# Nanobody substitutions against a blue copper domain protein

The starting design was a 122-residue nanobody set against a loop-rich patch of a blue (type 1) copper domain-containing protein from Flavobacteriaceae. All structures and binding outcomes here were computed, and none was measured experimentally.

Target: MKQFQYYFRNVLIASILLLGGFGLKDNIIQEPQVHTVEIIKMKFVPQHLTVKKGDKVIWINKDYILHDVTDEKNGKWTSKPFGKGKNWSKIITHDEDYFCSLHKVMKGTIKISS

Starting nanobody: QWQLVESGGGLVQAGGSLRLSCTASGFTLRDYEHGWYRQTAGNEREWVAAILPEDLSFYADSVKGRFTISRDNAKNTVYLQMNSLKPEDTAVYYCAAVLHANGGDKFAKLYWGQGTPVTVSS

Predicted starting complex, target first:
Amino acid sequence: MKQFQYYFRNVLIASILLLGGFGLKDNIIQEPQVHTVEIIKMKFVPQHLTVKKGDKVIWINKDYILHDVTDEKNGKWTSKPFGKGKNWSKIITHDEDYFCSLHKVMKGTIKISS
Amino acid sequence: QWQLVESGGGLVQAGGSLRLSCTASGFTLRDYEHGWYRQTAGNEREWVAAILPEDLSFYADSVKGRFTISRDNAKNTVYLQMNSLKPEDTAVYYCAAVLHANGGDKFAKLYWGQGTPVTVSS
């Protein structure tokens, strides 16, 4: 019992020091987050998304209409088409401009916050 | 009046083949994206294959390499050739057309056929 209470108390003190000390250390202890973009009614929702570097974005198709997610800048990546109820994901390491290559007016963006 | 009529469904042994047809009336197939979907009891319709006006085709992973979508514009008909059929391919198959999807209509609509049942026995 005393060993467990000692360990718990020390962990709590370390957490306080991390929160109070350093903005860089706050960035080091943050876990990557998962963001969802719905594809519905011929739109990406949200159309404009801000994430932190290393976060994951999941696109979920809610339309019966077939969609993809494709790099608009250089065409270097594509989900390929996927149907209703299916999804595709990407880890975000830089800003992205993307579109549906089947329905080219459907565009979205992901920006990395500083 | 826009119609899509599917035909060619039936009973087939596993490993066998079927060819489904979808004939359009009231509009020209060439101008629209078309797809095949399938539905099992208690589930939503599942996308199977699609063909764009430029004849570019796409397939769900579960059917890739076994199914082929094609179009004959002179007959105003879309086909689904289904080879190496498996019991899990058993479903009602629907043809669909997507109005104004090519080039990106903000609001697109699906038109559906009545469906053709396919049963694959083991």
């Amino acid at each position: 019992m005393k060993q467990f209470q000692y360990y718990f108390r020390n962990v709590l003190i370390a957490s306080i020091l991390l929160l109070g000390g350093f903005g860089l250390k706050d960035n080091i202890i943050q876990e990557p987050q998962v963001h969802t973009v719905e594809i519905i009614k011929m739109k990406f929702v949200p159309q404009h998304l801000t994430v932190k570097k290393g976060d994951k974005v999941i696109w979920i198709n809610k339309d019966y209409i077939l969609h993809d997610v494709t790099d608009e800048k250089n065409g270097k990546w594509t989900s390929k088409p996927f149907g209703k109820g299916k999804n595709w994901s990407k880890i975000i390491t830089h800003d992205e401009d993307y579109f549906c290559s089947l329905h080219k007016v459907m565009k979205g963006t992901i920006k990395i916050s500083s | 009046q826009w119609q899509l009529v599917e035909s060619g469904g039936g009973l087939v042994q596993a490993g066998g083949s079927l060819r489904l047809s979808c004939t359009a009336s009231g509009f020209t197939l060439r101008d629209y994206e078309h797809g095949w979907y399938r539905q099992t009891a208690g589930n939503e319709r599942e996308w199977v294959a699609a063909i764009l006006p430029e004849d570019l085709s796409f397939y769900a992973d579960s059917v890739k390499g076994r199914f082929t979508i094609s179009r004959d514009n002179a007959k105003n008909t879309v086909y689904l050739q289904m080879n190496s059929l498996k019991p899990e391919d058993t479903a009602v198959y629907y043809c669909a057309a997507v109005l104004h999807a090519n080039g990106g209509d903000k609001f697109a609509k699906l038109y559906w056929g009545q469906g053709t049942p396919v049963t694959v026995s083991s």

Numbering is sequential along each chain, not an antibody scheme. Residues belong to the nanobody unless marked as the target's.

Framework residues Y37, R45 and W112 gathered around target Y64, with Y37 hydrogen-bonding to its backbone. W47 lay against target L66, and E44 formed a salt bridge with target K84. In CDR1, E33 hydrogen-bonded to target H103. In CDR2, L52 met target L102 and F58 met target P81. From CDR3, V98, A108 and L110 together covered target M42, Y64 and I65.

Each round was built on and compared with the reference, the best design so far. Substitutions carried forward only when the variant scored above it.

## Round 1: F to D at position 58, V to I at 98, A to T at 101

The result was a large predicted loss, and the variant could not be placed reliably. Trading the ring against target P81 for a carboxylate plausibly removed useful packing, though I98 or T101 may have contributed.

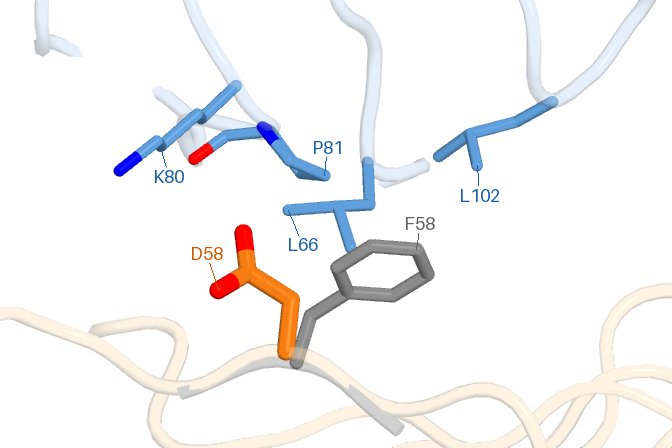
F to D at 58, overlaid on the earlier pose near target L66, P81 and L102, with the old side chain gray, the new orange and target residues blue. Here and below, any dashes link polar atoms that lie close in one sampled model; the description keeps to bonds found in a majority of the models.

## Round 2: A to I at position 50, F to Y at 58, K to A at 106

This variant scored above the reference and replaced it. I50 rested against target L66, which alanine had only grazed. Y58 kept target P81 and added target L66 and L102, while position 106 stayed peripheral. Fuller coverage of this nonpolar patch probably helped.

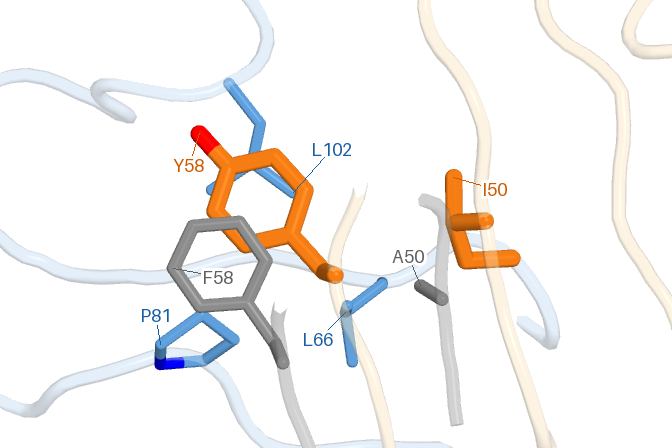
F to Y at 58 and A to I at 50, beside target L66, P81 and L102.

## Round 3: D to G at position 55, A to S at 101, A to F at 108

Predicted binding was stronger, and all three substitutions were kept. A108 had reached only target M42, whereas F108 spanned target K41, M42 and I65. G55 made no lasting contact, and S101 brushed target V105. The added packing may have outweighed losing the Y37 hydrogen bond and F107's contact with target K41.

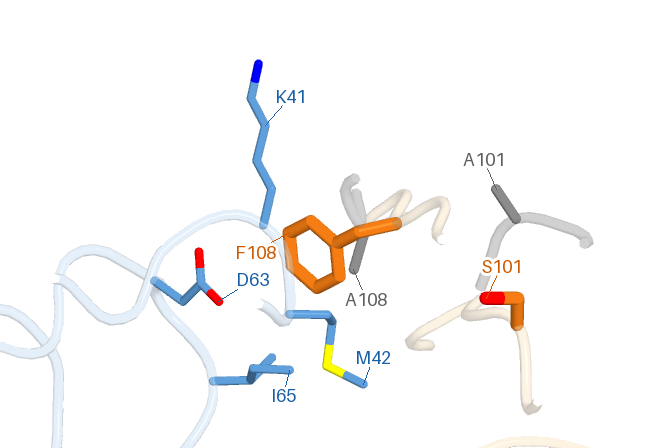
A to F at 108 and A to S at 101, with target K41, M42 and I65.

## Round 4: E to Q at position 33, L to S at 56, G to S at 104

Predicted affinity was much lower. The hydrogen bond from position 33 to target H103 gave way to a marginal contact. Neither other position engaged the target before or after, making the missing carboxylate the likeliest cause.

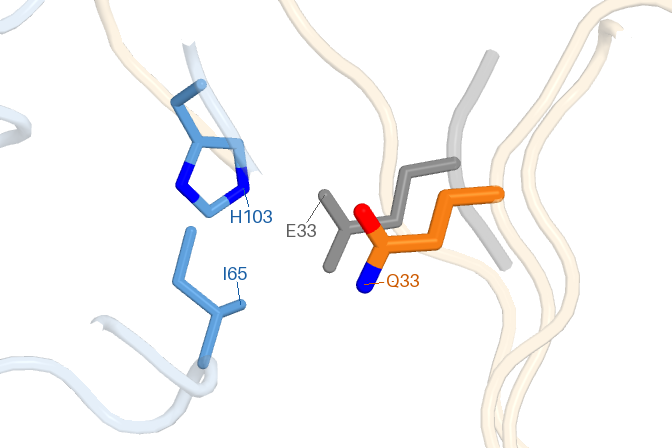
E to Q at 33, near target I65 and H103.

## Round 5: Y to F at position 58, F to W at 108, L to H at 110

The variant scored far below the reference. F58 retained tyrosine's partners, W108 exchanged target I65 for target D63, and H110 touched target I65 as well as target Y64. The contacts did not clearly explain the drop, although polar histidine may suit that surface less than leucine.

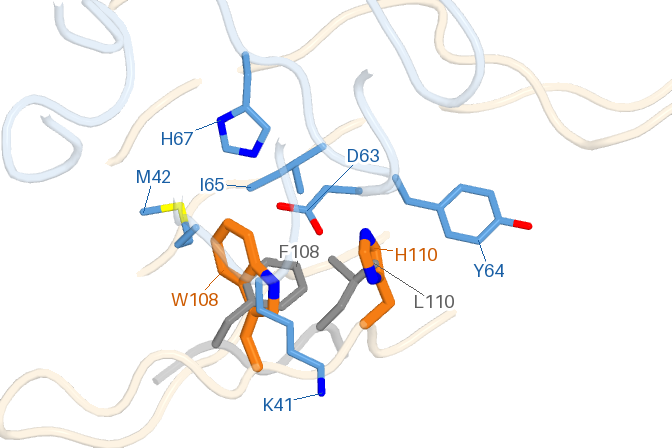
F to W at 108 and L to H at 110, with target M42, D63, Y64 and I65.

## Round 6: L to G at position 52, F to R at 108, L to R at 110

This set was expected to hurt badly, and no dependable pose emerged. Two positive charges replaced hydrophobic groups that had covered target K41, M42, Y64 and I65. Burying them near a lysine was probably costly, and G52 also removed a side chain beside target L102.

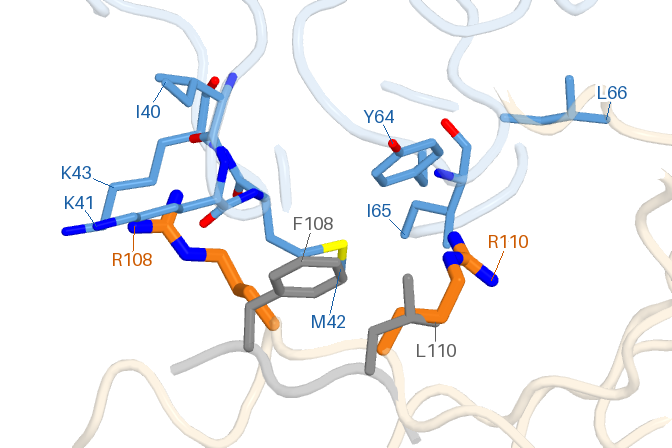
F to R at 108 and L to R at 110, overlaid on the earlier pose near target K41, M42, Y64 and I65.

## Round 7: Y to W at position 58, H to V at 100, G to M at 103

Predicted binding was weaker. W58 still met target P81 and L102, V100 kept target M42 and added target H103, and M103 stayed clear. Elsewhere, I50 and N102 gained packing while F108 lost target K41. These mixed changes offered no clear cause.

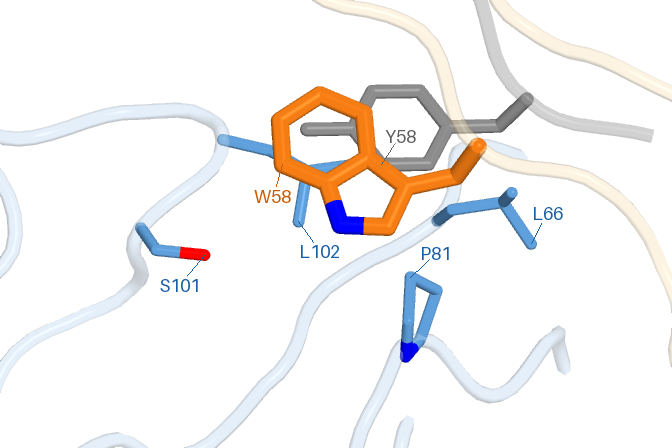
Y to W at 58, beside target L66, P81 and L102.

## Round 8: Y to A at position 58, H to Y at 100, N to M at 102

A large predicted loss followed. Y100 reached beyond target M42 to target H103 and V105, and M102 settled against target V105, but A58 only skimmed target L66 and P81. The new CDR3 contacts apparently could not make up for the missing ring.

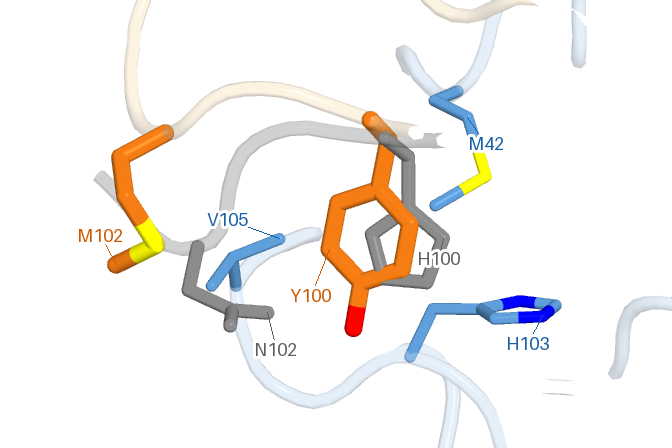
H to Y at 100 and N to M at 102, with target M42, H103 and V105.

## Round 9: E to Q at position 33, H to T at 34

Predicted affinity fell sharply. Here Q33 retained the hydrogen bond to target H103, suggesting that glutamate's charge mattered beyond the bond itself. Position 34 had no steady target contact, but T34 could have acted indirectly: F108 lost target I65, while Y37 regained its hydrogen bond.

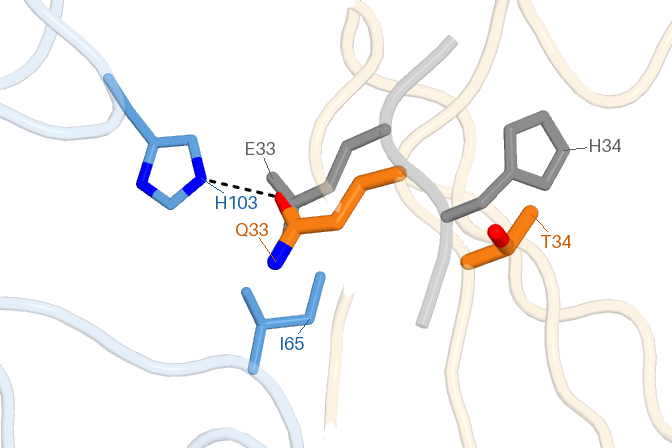
E to Q at 33 and H to T at 34, with target I65 and H103.

## Round 10: L to G at position 52, Y to E at 58, F to L at 108

This combination scored far below the reference, and its placement was uncertain. G52 and E58 removed hydrophobic groups facing target P81 and L102, a plausible cause that echoed round 1. The effect of L108 could not be separated.

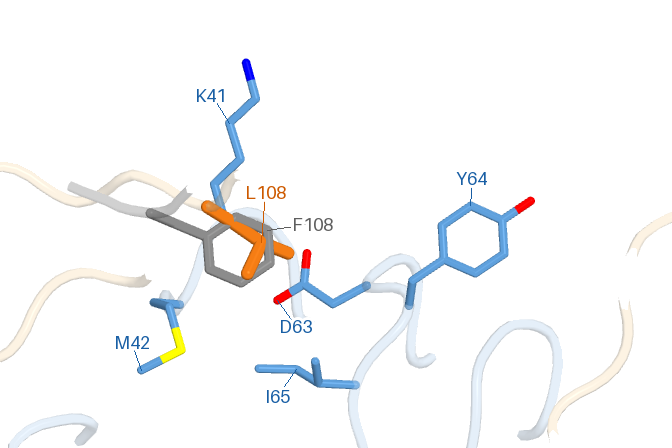
F to L at 108, with target K41, M42, D63 and I65.

## Round 11: N to G at position 102, F to L at 108

The pair gave a predicted gain and entered the reference. L108 kept target K41, M42 and I65 and added target D63, while G102, like asparagine, only grazed target V105. Y37 recovered its hydrogen bond and L52 closed onto target L102. In hindsight, round 10's loss more likely came from CDR2.

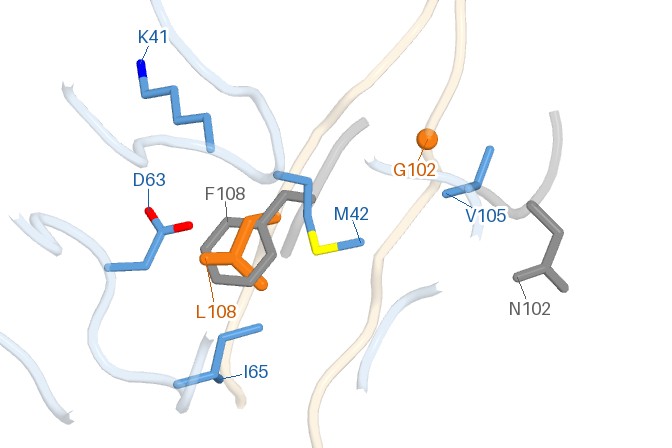
F to L at 108 and N to G at 102, with target K41, M42, D63, I65 and V105.

## Round 12: I to P at position 50, V to A at 98, F to Y at 107

Predicted affinity was higher, making this the reference. P50 held target L66, A98 drew back from target I65, and Y107 stayed marginal. E33 gained packing against target I65 and R45 against target Y64, while the Y37 hydrogen bond and some H100 and L108 packing disappeared. Smaller side chains may have let the interface resettle.

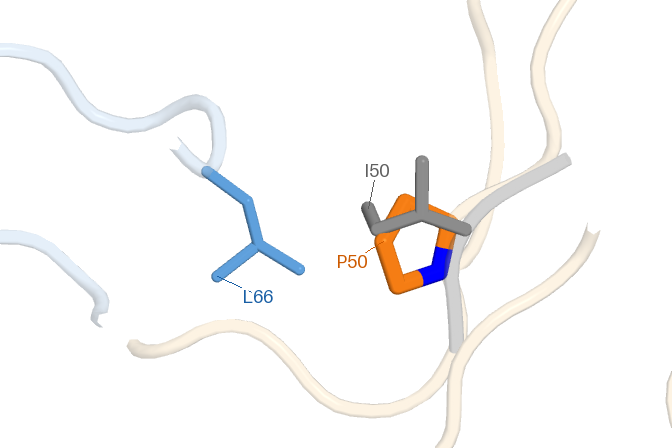
I to P at 50, beside target L66.

## Round 13: G to L at position 102, Y to F at 107, L to I at 108

These substitutions were expected to hurt. Leucine at 108 had touched target K41, D63 and I65, but isoleucine kept only the last, perhaps because it branches nearer the backbone. L102 made no steady contact and F107 remained peripheral. Y37 and R45 also lost target Y64, and A106 lost target M42.

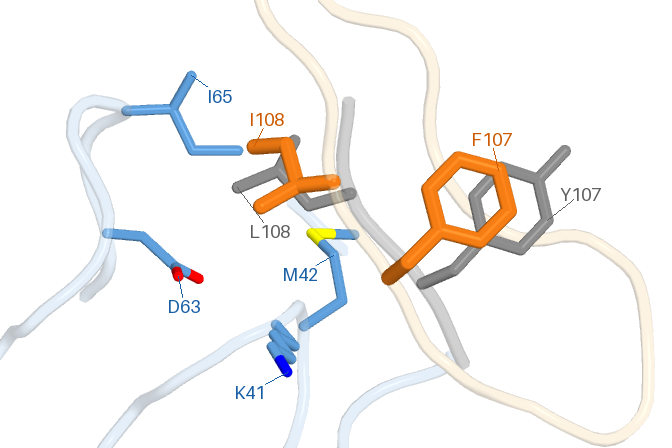
L to I at 108 and Y to F at 107, with target K41, M42, D63 and I65.

## Round 14: P to L at position 50, L to M at 52

The variant scored below the reference. L50 still met target L66, and M52 still met target L102. At target Y64, R45 lost its packing and Y37 regained its hydrogen bond. The longer side chains may have shifted the fit despite staying hydrophobic.

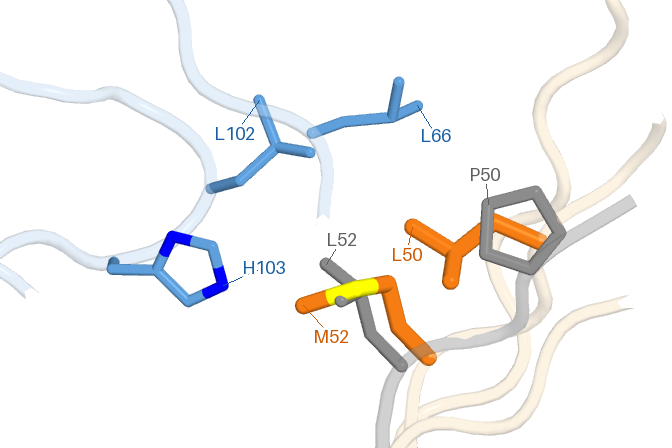
P to L at 50 and L to M at 52, with target L66, L102 and H103.

## Round 15: E to N at position 33, Y to A at 107

Predicted binding was far weaker, with no trustworthy pose. Shorter, neutral asparagine probably could not reproduce glutamate's contacts with target I65 and H103. Y107 had only brushed target K41 and M42, though it might have supported CDR3.

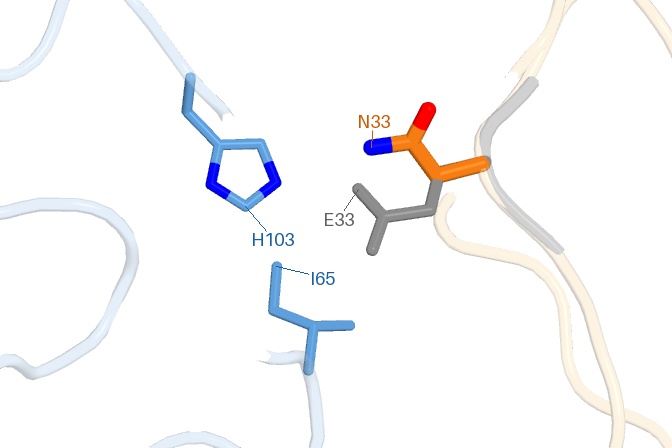
E to N at 33, overlaid on the earlier pose near target I65 and H103.

## Round 16: E to I at position 33, A to Y at 98

The predicted loss was large, and the binding geometry was unresolved. Isoleucine's side chain cannot hydrogen-bond to target H103, and bulky Y98 may have crowded target I65.

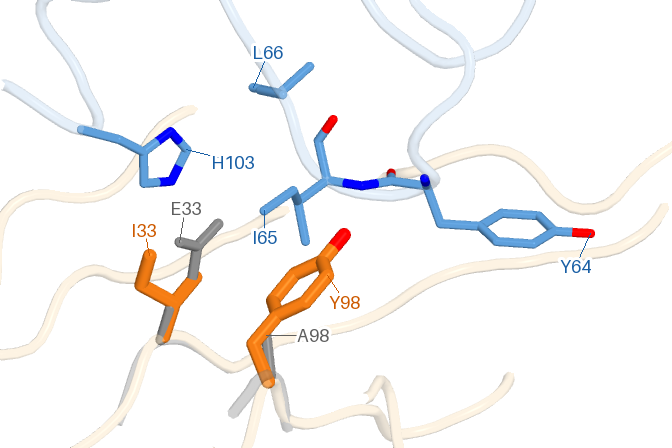
E to I at 33 and A to Y at 98, overlaid on the earlier pose near target I65 and H103.

## Round 17: L to E at position 52, S to V at 101, A to D at 106

Predicted affinity was lower. D106 formed a salt bridge with target K43 but gave up target M42. E52 kept little of leucine's contact with target L102, and V101 stayed clear. The new ion pair apparently did not repay the lost nonpolar packing.

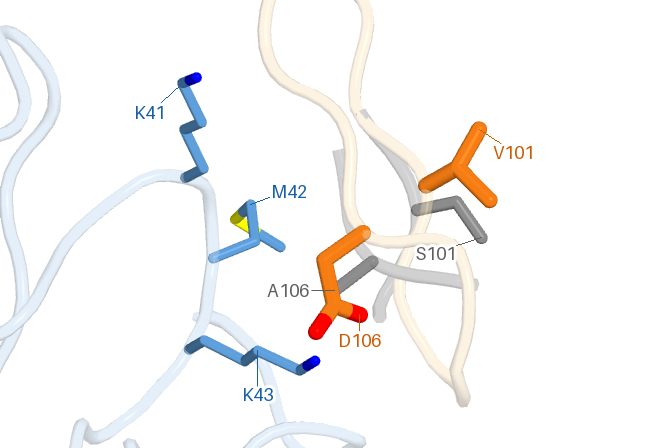
A to D at 106 and S to V at 101, with target K41, M42 and K43.

## The final design

The round 12 variant was the best overall, with predicted binding far stronger than the start. It carried P50, G55, Y58, A98, S101, G102, A106, Y107 and L108, and its interface was modelled confidently.

Final nanobody: QWQLVESGGGLVQAGGSLRLSCTASGFTLRDYEHGWYRQTAGNEREWVAPILPEGLSYYADSVKGRFTISRDNAKNTVYLQMNSLKPEDTAVYYCAAALHSGGGDAYLKLYWGQGTPVTVSS

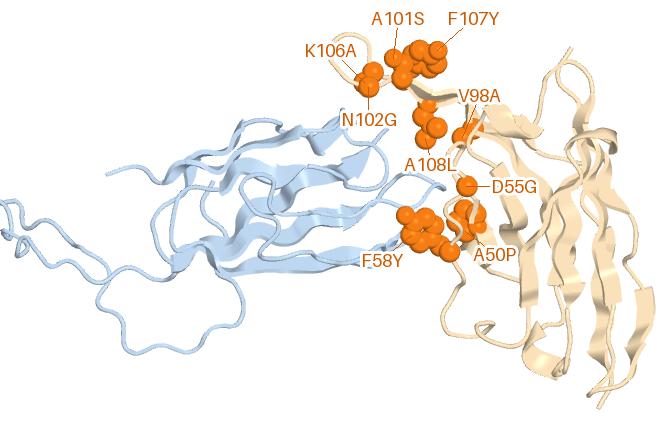
The final complex, with the target pale blue, the nanobody pale orange and side chains that differ from the start as orange spheres.

## What this target wants from a binder

The predictions favored glutamate at 33, facing target H103, amid largely hydrophobic packing. Every variant that replaced it scored far lower, although each also carried other substitutions.

Against target L66, P81 and L102, they favored W47, compact P50, L52 and an aromatic residue at 58, with tyrosine in the best designs. Y37, R45, L110 and W112 enclosed target Y64, though only L110 was varied. Position 108 suited leucine or phenylalanine reaching target K41 and I65, while H100 and A106 covered target M42.

The predictions argued against charges at 52, 58, 108 or 110, against removing the ring at 58, and against trading nonpolar packing for a salt bridge. Because no substitution was tried alone, these preferences are inferences from combinations.